Changing a nanobody at the surface of a HipA-like kinase domain

The surface covered by this nanobody was built mostly from loops, with a few helical residues among them, and it mixed hydrophobic side chains with acidic and basic ones. It belonged to a bacterial HipA-like kinase domain-containing protein. Every structure and every effect on binding described here was predicted by computation, and none was measured.

Target sequence: MDDDDVEMFVKLSAGCDQAETNLAREVIAACLAADLGLPVPKPWLVEIPSEIIPVVADAQIADKLRRSSPIAFGSTRTSGFSAWATGQRLSDAMRPTASGVLLFDAVIQNPDRRADNPNCLISGNELRIIDHELAFMHKMVLLWTAPWVLGGMKDLETPGRHIFVQELKGTPIDFSSIKSQWNSLSDARLKEYEGSIPSEWATAHADVHAALKLIADARDNIDDCIKELGRILT

Starting nanobody: QVQLVESGGGLVQPGGRLRLSCAASGFWDKILYMQWYRQSPGTERELVAAIRMFSGTPDYGDSVKGRFTISRDNAKTTVYLEMNSLKPEDTATYYCSAIAKSSEYWGRGTQVTVSS

This is the structural model for those sequences.
Amino acid sequence: MDDDDVEMFVKLSAGCDQAETNLAREVIAACLAADLGLPVPKPWLVEIPSEIIPVVADAQIADKLRRSSPIAFGSTRTSGFSAWATGQRLSDAMRPTASGVLLFDAVIQNPDRRADNPNCLISGNELRIIDHELAFMHKMVLLWTAPWVLGGMKDLETPGRHIFVQELKGTPIDFSSIKSQWNSLSDARLKEYEGSIPSEWATAHADVHAALKLIADARDNIDDCIKELGRILT
Amino acid sequence: QVQLVESGGGLVQPGGRLRLSCAASGFWDKILYMQWYRQSPGTERELVAAIRMFSGTPDYGDSVKGRFTISRDNAKTTVYLEMNSLKPEDTATYYCSAIAKSSEYWGRGTQVTVSS
């Protein structure tokens, strides 16, 4: 333990509007992104021992720790990366990753990888995607149309809605690799995502099920998701 | 925290029009979706219209499509529902809701009555 310290960003349940649900969404999104070969920092479940709370000097931080679940979400800190900046362009080397990320975000209903809030880090040609707590809210968004239905991705047509759309429009995109990764997601593997959600986040149960159903349905309809995304990018 | 206050309801004759307002206070820039629901006594709540706050993209229920328009004014932190060609079956309490940071907020409702 001492010899392999890991720096990470930690998200507490009291720091999230929907508490444990937001943390569960982060775990599920990170597991899925990793299985799709997308550049997500390694996710962690971080146990916060109650013994440290009395020695925390900042009273506001100590209070947040007390109000939070004893299990937090962690994301490995990525050294040498900076935030995706306004005006940043995709290199040819980044395009396969960017197209996979765009499909992923469209499927999981991530509203929050925008030009004004990119949630993406860059170093040279390497990308990292972060902050997926607002994904999988489709049950709360009424009149939503599934991403495998014609028109289901229409929101992406708005300039700046997703950081990669404008750069990918009108370019040749080969989705065969990411499609193969989607097709490889077994029901057993999706059950393992559910098993990664700590019992301490019990209030997230219904939202975890909704997320896993969306993933399974998208997998089973991935050709139609790709067709609809192709329409947006033409 | 987001607080929602609806206004603009009232009594109107069939074929008439009304404009509902939903004024939001709190974290306007954190609101992802705003929605209008309606409910008549003894019925389930029906979704009427929704707007995606970043893009302004609207969506409508089948019963109001073509007659109602949802819009927003960021400067006034307000969402509107323009209701045209009103019918007696549009009579209901209309509720505004907002989804912000995975939380859902509701207003108190405003009554719309369409009657001769």

Residues are numbered sequentially along each chain, without an antibody numbering scheme. In the starting model, the binder's CDR1 and framework lay against the target's hydrophobic stretch from L134 to L143. CDR2 reached the target's R114 and its segment from K154 to R161, while CDR3 met Q18, N22, R25 and M140. Each variant was compared with the parent sequence, meaning the best design up to that point.

1. R52D/F54M, in CDR2, came out behind the starting design in the prediction. The binder's R52 had formed a salt bridge with the target's D155, and F54 had rested against the target's R114, G160 and R161. The variant could not be placed with confidence, so its new contacts were unknown. Putting an acid where a base had faced D155 may have been costly in this setting.

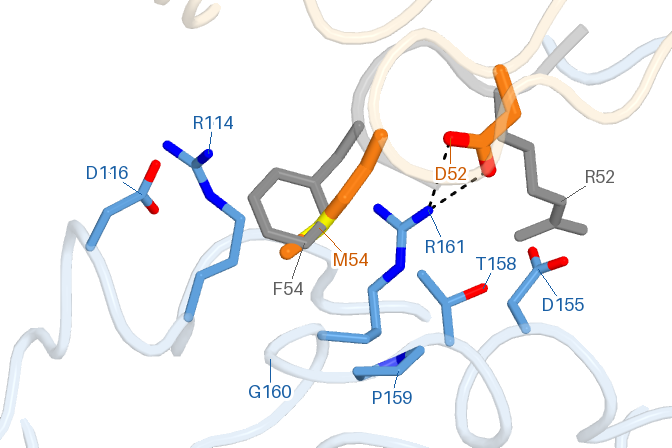
R52D/F54M near the target's R114, D155 and R161, with old side chains in gray, new ones in orange and target residues in blue. Throughout, dashed lines are the polar contacts of just the one model drawn; the description keeps to bonds found in a majority of the models.

2. With A100L/S102A in CDR3, the nanobody was expected to be a much weaker binder. Its A100 had made no lasting contact, but S102 had leaned on the target's Q18 and hydrogen bonded to N22 and R25. Alanine lacks the hydroxyl for such bonds, and leucine adds bulk. With no reliable pose, neither change could be singled out.

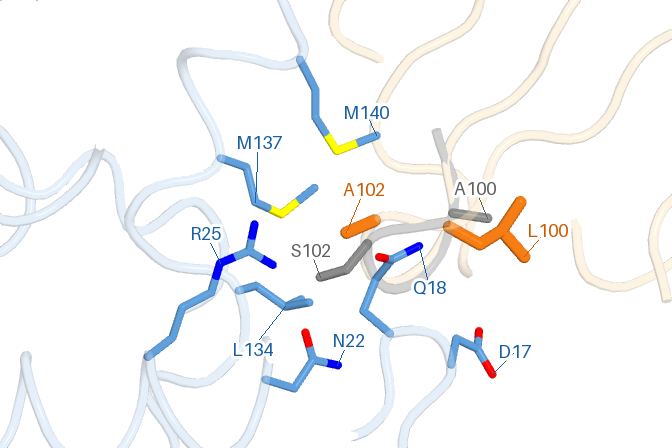
A100L/S102A beside the target's Q18, N22, R25 and M137.

3. A50G/F54L/S55D/I99R fell far behind in the prediction. In the binder's CDR2, A50 had only grazed the target, F54 had covered the patch around the target's R114, and S55 had hydrogen bonded to the target's D155. In CDR3, I99 had packed against the target's M140. No dependable pose emerged, though an acid beside D155 and a charge in place of a hydrophobic contact were both plausible liabilities.

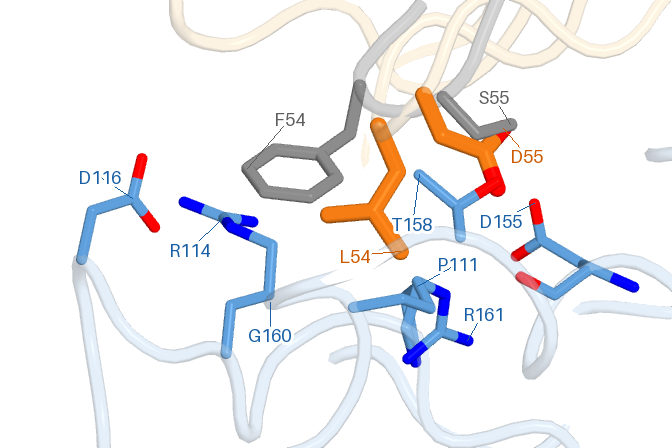
F54L and S55D near the target's R114, D155, T158 and R161, with the variant laid onto the earlier design's pose.

4. L32V/Q35Y/K101I was expected to be a weaker binder. In CDR1, the shorter V32 kept the target's L134 and exchanged M137 for P111, while Y35 hydrogen bonded to the backbone of the target's M140 where glutamine had bonded to that of L142. In CDR3, I101 touched the target only lightly, as lysine had. The binder's F54 also left the target's G160 and R161 for P111, D112 and L134, a rearrangement that may have contributed to the loss.

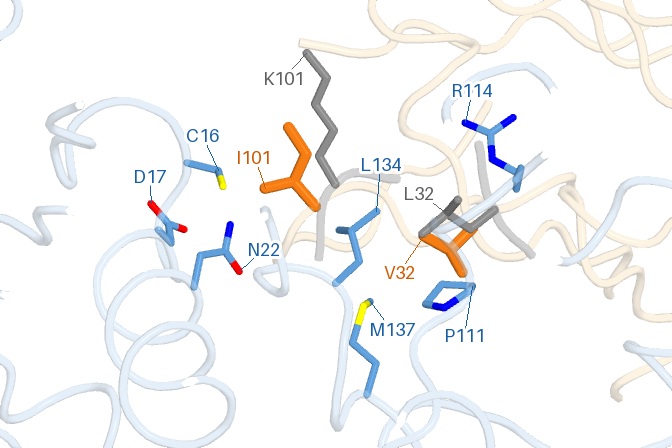
L32V and K101I among the target's C16, N22, P111, L134 and M137.

5. The prediction put D59G/S102G/S103P ahead, and it became the parent sequence. In CDR2, the binder's D59 gave up a salt bridge with the target's K154. In CDR3, S102 gave up its bonds to the target's N22 and R25, and all three new residues made only glancing contact. However, the pose shifted: the binder's K101 now formed a salt bridge with the target's D131, and F54 gained the target's T158. Glycine and proline alter the shapes a backbone can adopt, so the benefit may have come from reseating the nanobody.

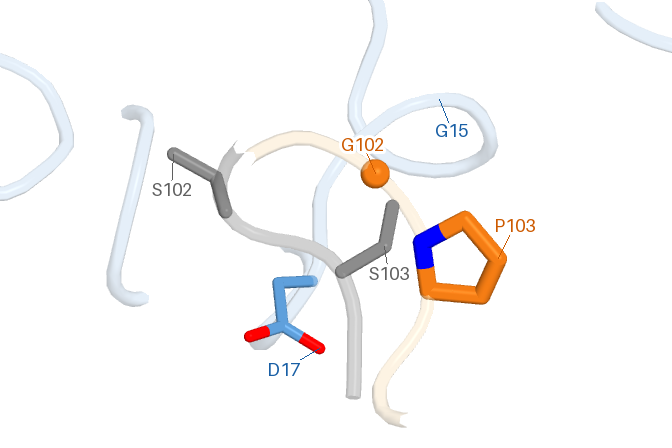
S102G and S103P near the target's G15 and D17, with the old binder laid onto the new pose.

6. F54G/T57N/G59D/P103V was expected to be a far weaker binder, and it had no trustworthy pose. The binder's F54 had spanned the target's R114, T158, G160 and R161, and T57 had packed against the target's L143, whereas G59 and P103 had hardly touched. Glycine left no side chain to cover the patch under position 54. That was a likely cost, although the variant also undid part of the previous gain at positions 59 and 103.

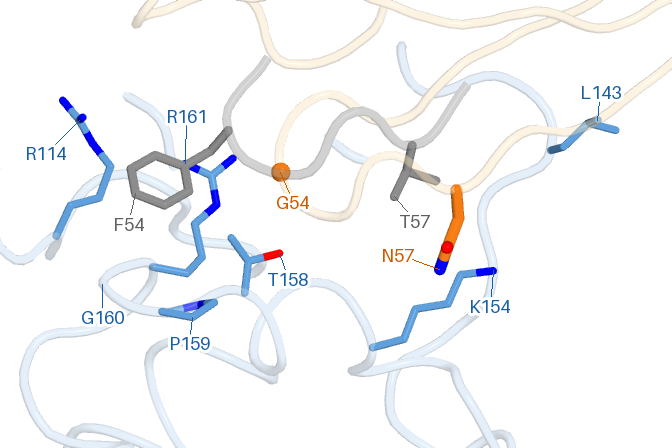
F54G and T57N facing the target's R114, L143, T158 and R161.

7. R52D/F54M, the same pair as in the first variant, came out ahead in the prediction this time and was carried forward. In the shifted pose, the binder's R52 had merely packed against the target's D155, so there was no longer a salt bridge to lose. D52 formed one with the target's R161, despite sitting near the like charge of D155, and the flexible M54 kept the contacts of phenylalanine. The binder's S55 lost its bond to D155, but L32 gained the target's D112, Y33 gained P111, and Q35 bonded to the backbone of M140. The value of this pair evidently depended on the surrounding sequence, probably through the pose.

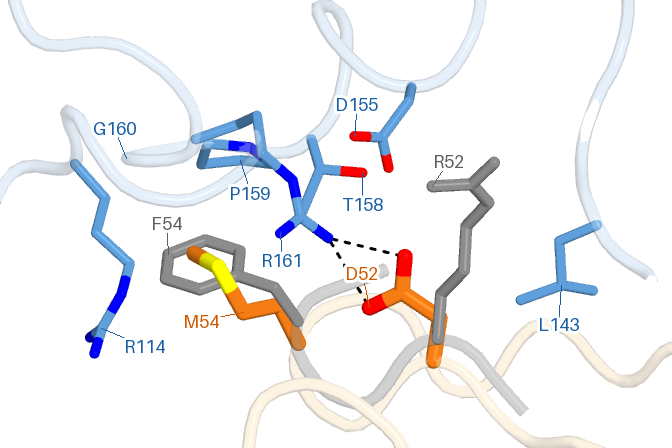
R52D/F54M with the target's R114, D155, T158 and R161.

8. L32N/G102Y finished behind the new parent sequence in the prediction. The binder's L32 had nestled against the target's P111, D112 and R114, which the polar asparagine only brushed. The backbone of the binder's G102 had hydrogen bonded to the target's E133, and tyrosine held no stable contact. Both changes gave up an interaction, and either could have explained the result.

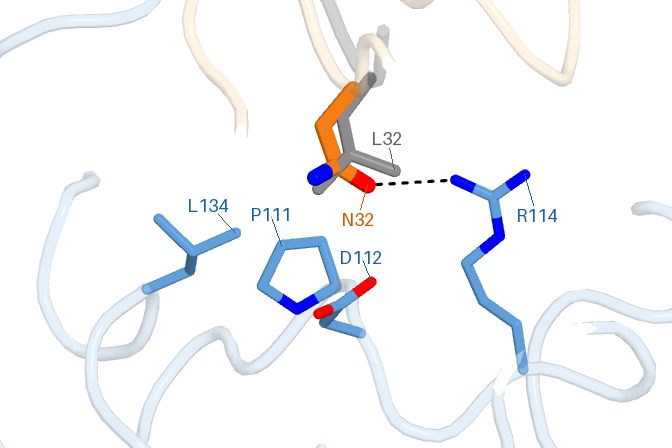
L32N next to the target's P111, D112, R114 and L134.

9. A much weaker binder was expected from D52R/M54Q/G59D/K101R. The changes removed the acid that paired with the target's R161, made the binder's position 54 polar and returned an acid near the target's L142 and L143. They also replaced K101, which had bridged to the target's D131 and packed on E133. Arginine kept that positive charge in a bulkier form, but the pose was too uncertain to show where it went.

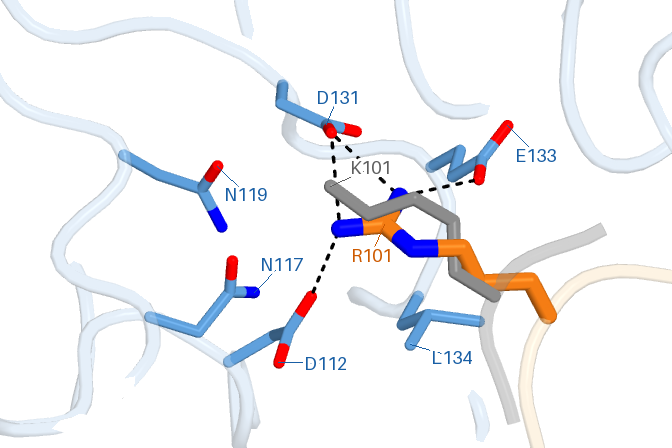
K101R near the target's D112, D131 and E133.

10. M54Q/G59D/K101R/E104K also landed far behind in the prediction. The binder's Q54 hydrogen bonded to the target's R161 but lost G160, and D59 pressed against the target's L142 and L143, a poor setting for a charge. R101 left the target's D131 for salt bridges with D112 and D116, close to the positive R114. K104 packed on the target's M140, where glutamate had lain against Q18. Meanwhile the binder's L32 lost the target's P111 and R114, and Y33 lost V141. The new polar bonds apparently did not make up for the disturbed CDR1 packing.

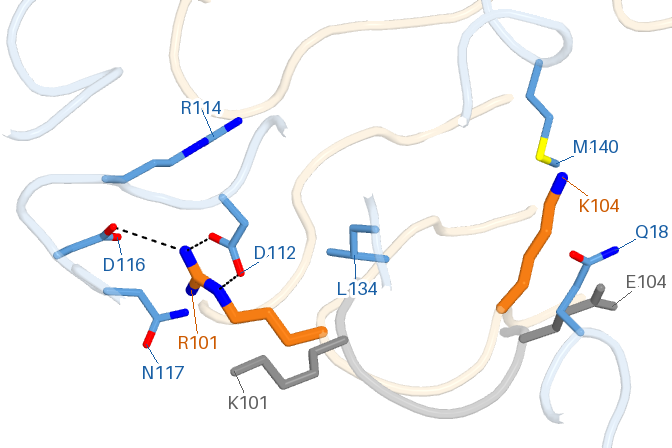
K101R and E104K with the target's Q18, D112, R114, D116 and M140.

11. L32Q/E104K was expected to be a far weaker binder and could not be positioned reliably. The binder's E104 had sat near the target's acidic D17, so lysine might have seemed a better match, but E104 had also packed against the target's Q18. Glutamine at the binder's position 32 again put a polar group where leucine had met the target's P111, D112 and R114. The separate costs remained unknown.

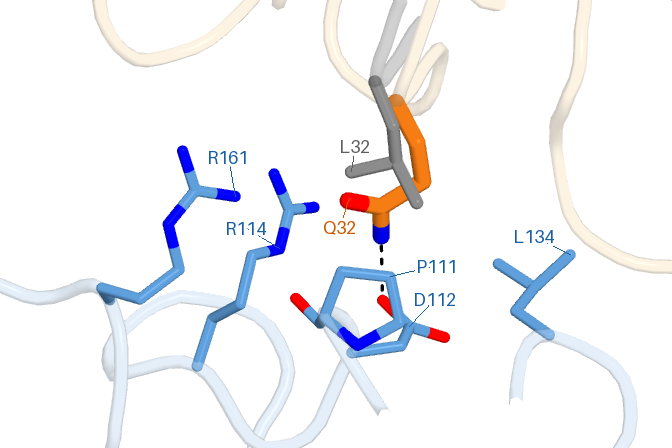
L32Q beside the target's P111, D112 and R114.

12. In the prediction, Y33F/D52R/M54Y/P103S trailed by a wide margin. The binder's Y33 had rested on the target's P111, V141 and L143, and P103 on the target's C16. The variant removed the hydroxyl from the first and the rigid ring from the second, while placing a large aromatic at position 54. Exchanging the salt bridge to the target's R161 for a second positive charge was one possible cause, but no clear pose was available to support it.

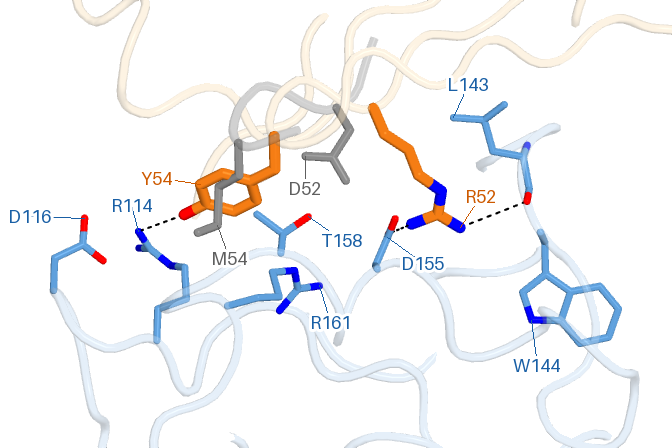
D52R and M54Y near the target's R114, D155, T158 and R161.

13. D29K/K30R/Y33V/G102S came out far behind in the prediction. The binder's positions 29 and 30 lost their faint contact with the target's R114. V33 made no steady contact, suggesting that valine was too short to stand in for the tyrosine ring, and the neighboring L32 lost the target's D112. The binder's S102 hydrogen bonded to the target's N22, but the backbone bond to E133 was gone.

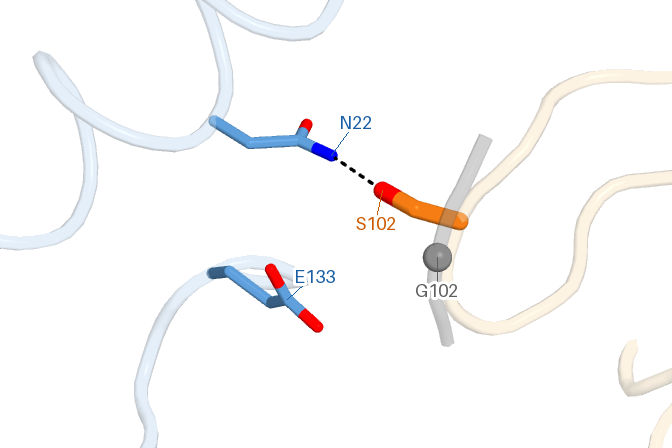
G102S with the target's N22 and E133.

14. W28T/K30F/T57R/P58A was expected to be a stronger binder and became the parent sequence. In CDR1, F30 packed against the target's R114, which lysine had barely reached, and an aromatic ring suits the flat face of arginine better than another positive charge does. In CDR2, T57 had only skimmed the target's L143. R57 hydrogen bonded to its backbone, packed along L143 and K154, and formed a salt bridge with D155, despite the nearby charge of K154. The binder's position 28 stayed out of contact, position 58 remained marginal, and Q35 lost its bond to the target's M140. F30 and R57 were the likeliest contributors, though neither was tested alone.

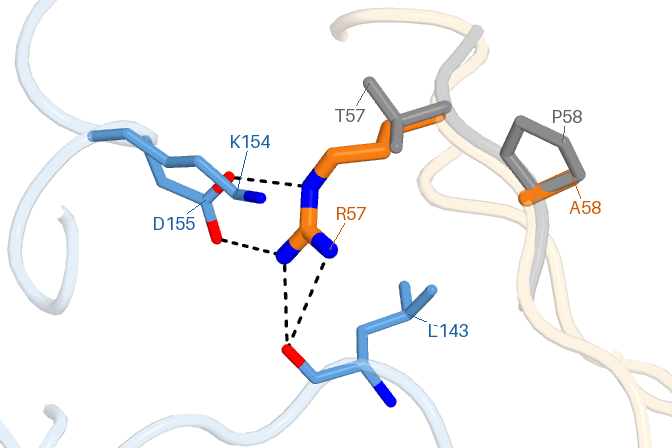
T57R and P58A by the target's L143, K154 and D155.

15. Y33V/G102R dropped far behind in the prediction. The binder's V33 touched the target's M140 and L143 but no longer P111 or V141. R102 found no steady partner, whereas the glycine backbone had hydrogen bonded to the target's N22 and E133. The binder's K101 gained a salt bridge with E133, but L32 lost the target's D112 and R114, and I99 lost M137. As in variant 13, changing positions 33 and 102 together seemed to loosen the neighboring packing.

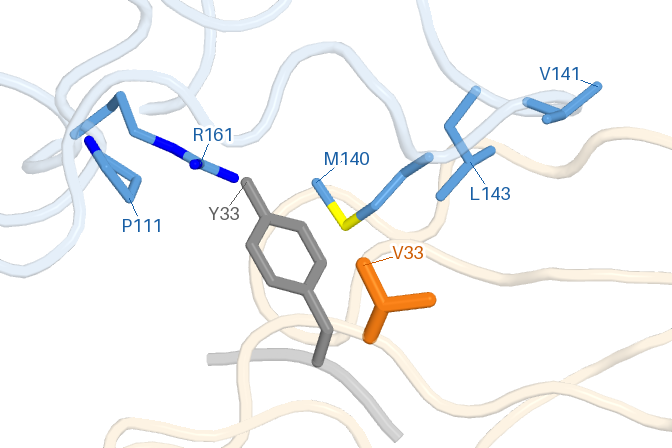
Y33V among the target's P111, M140, V141 and L143.

The best design overall was variant 14, which carried W28T/K30F/R52D/F54M/T57R/P58A/D59G/S102G/S103P relative to the start. It was expected to be a much stronger binder than the starting nanobody, and its interface was modelled with confidence.

Final nanobody: QVQLVESGGGLVQPGGRLRLSCAASGFTDFILYMQWYRQSPGTERELVAAIDMMSGRAGYGDSVKGRFTISRDNAKTTVYLEMNSLKPEDTATYYCSAIAKGPEYWGRGTQVTVSS

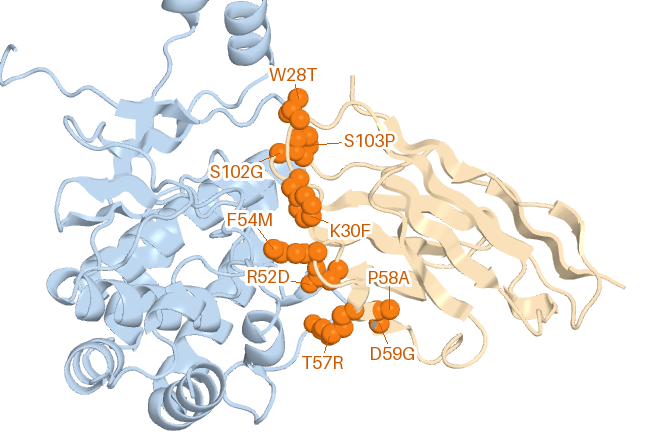
The whole final complex, with the target in pale blue, the binder in pale orange and the side chains that differ from the start as orange spheres.

On this target, the predictions favored hydrophobic cover around R114, supplied by the binder's F30, L32 and M54. They also favored the ring of the binder's Y33 across the target's P111, V141 and L143, with the binder's L47 and A50 against L142 and I99 against M137. In the shifted pose, the preferred charges were an acid at the binder's position 52 for the target's R161, arginine at 57 for D155, and lysine at 101 for D112 and D131. Glycine at the binder's position 102 offered its backbone to the target's N22 and E133, beside P103 on the target's C16 and E104 on Q18.

The predictions went against variants with a polar residue at the binder's position 32, valine at 33, glycine or glutamine at 54, or lysine at 104. Once the pose had shifted, they also went against restoring aspartate at 59 or adding a side chain at 102. Every change came with others, so these preferences are inferences, and R52D/F54M showed that the same changes could fare differently in another parent sequence.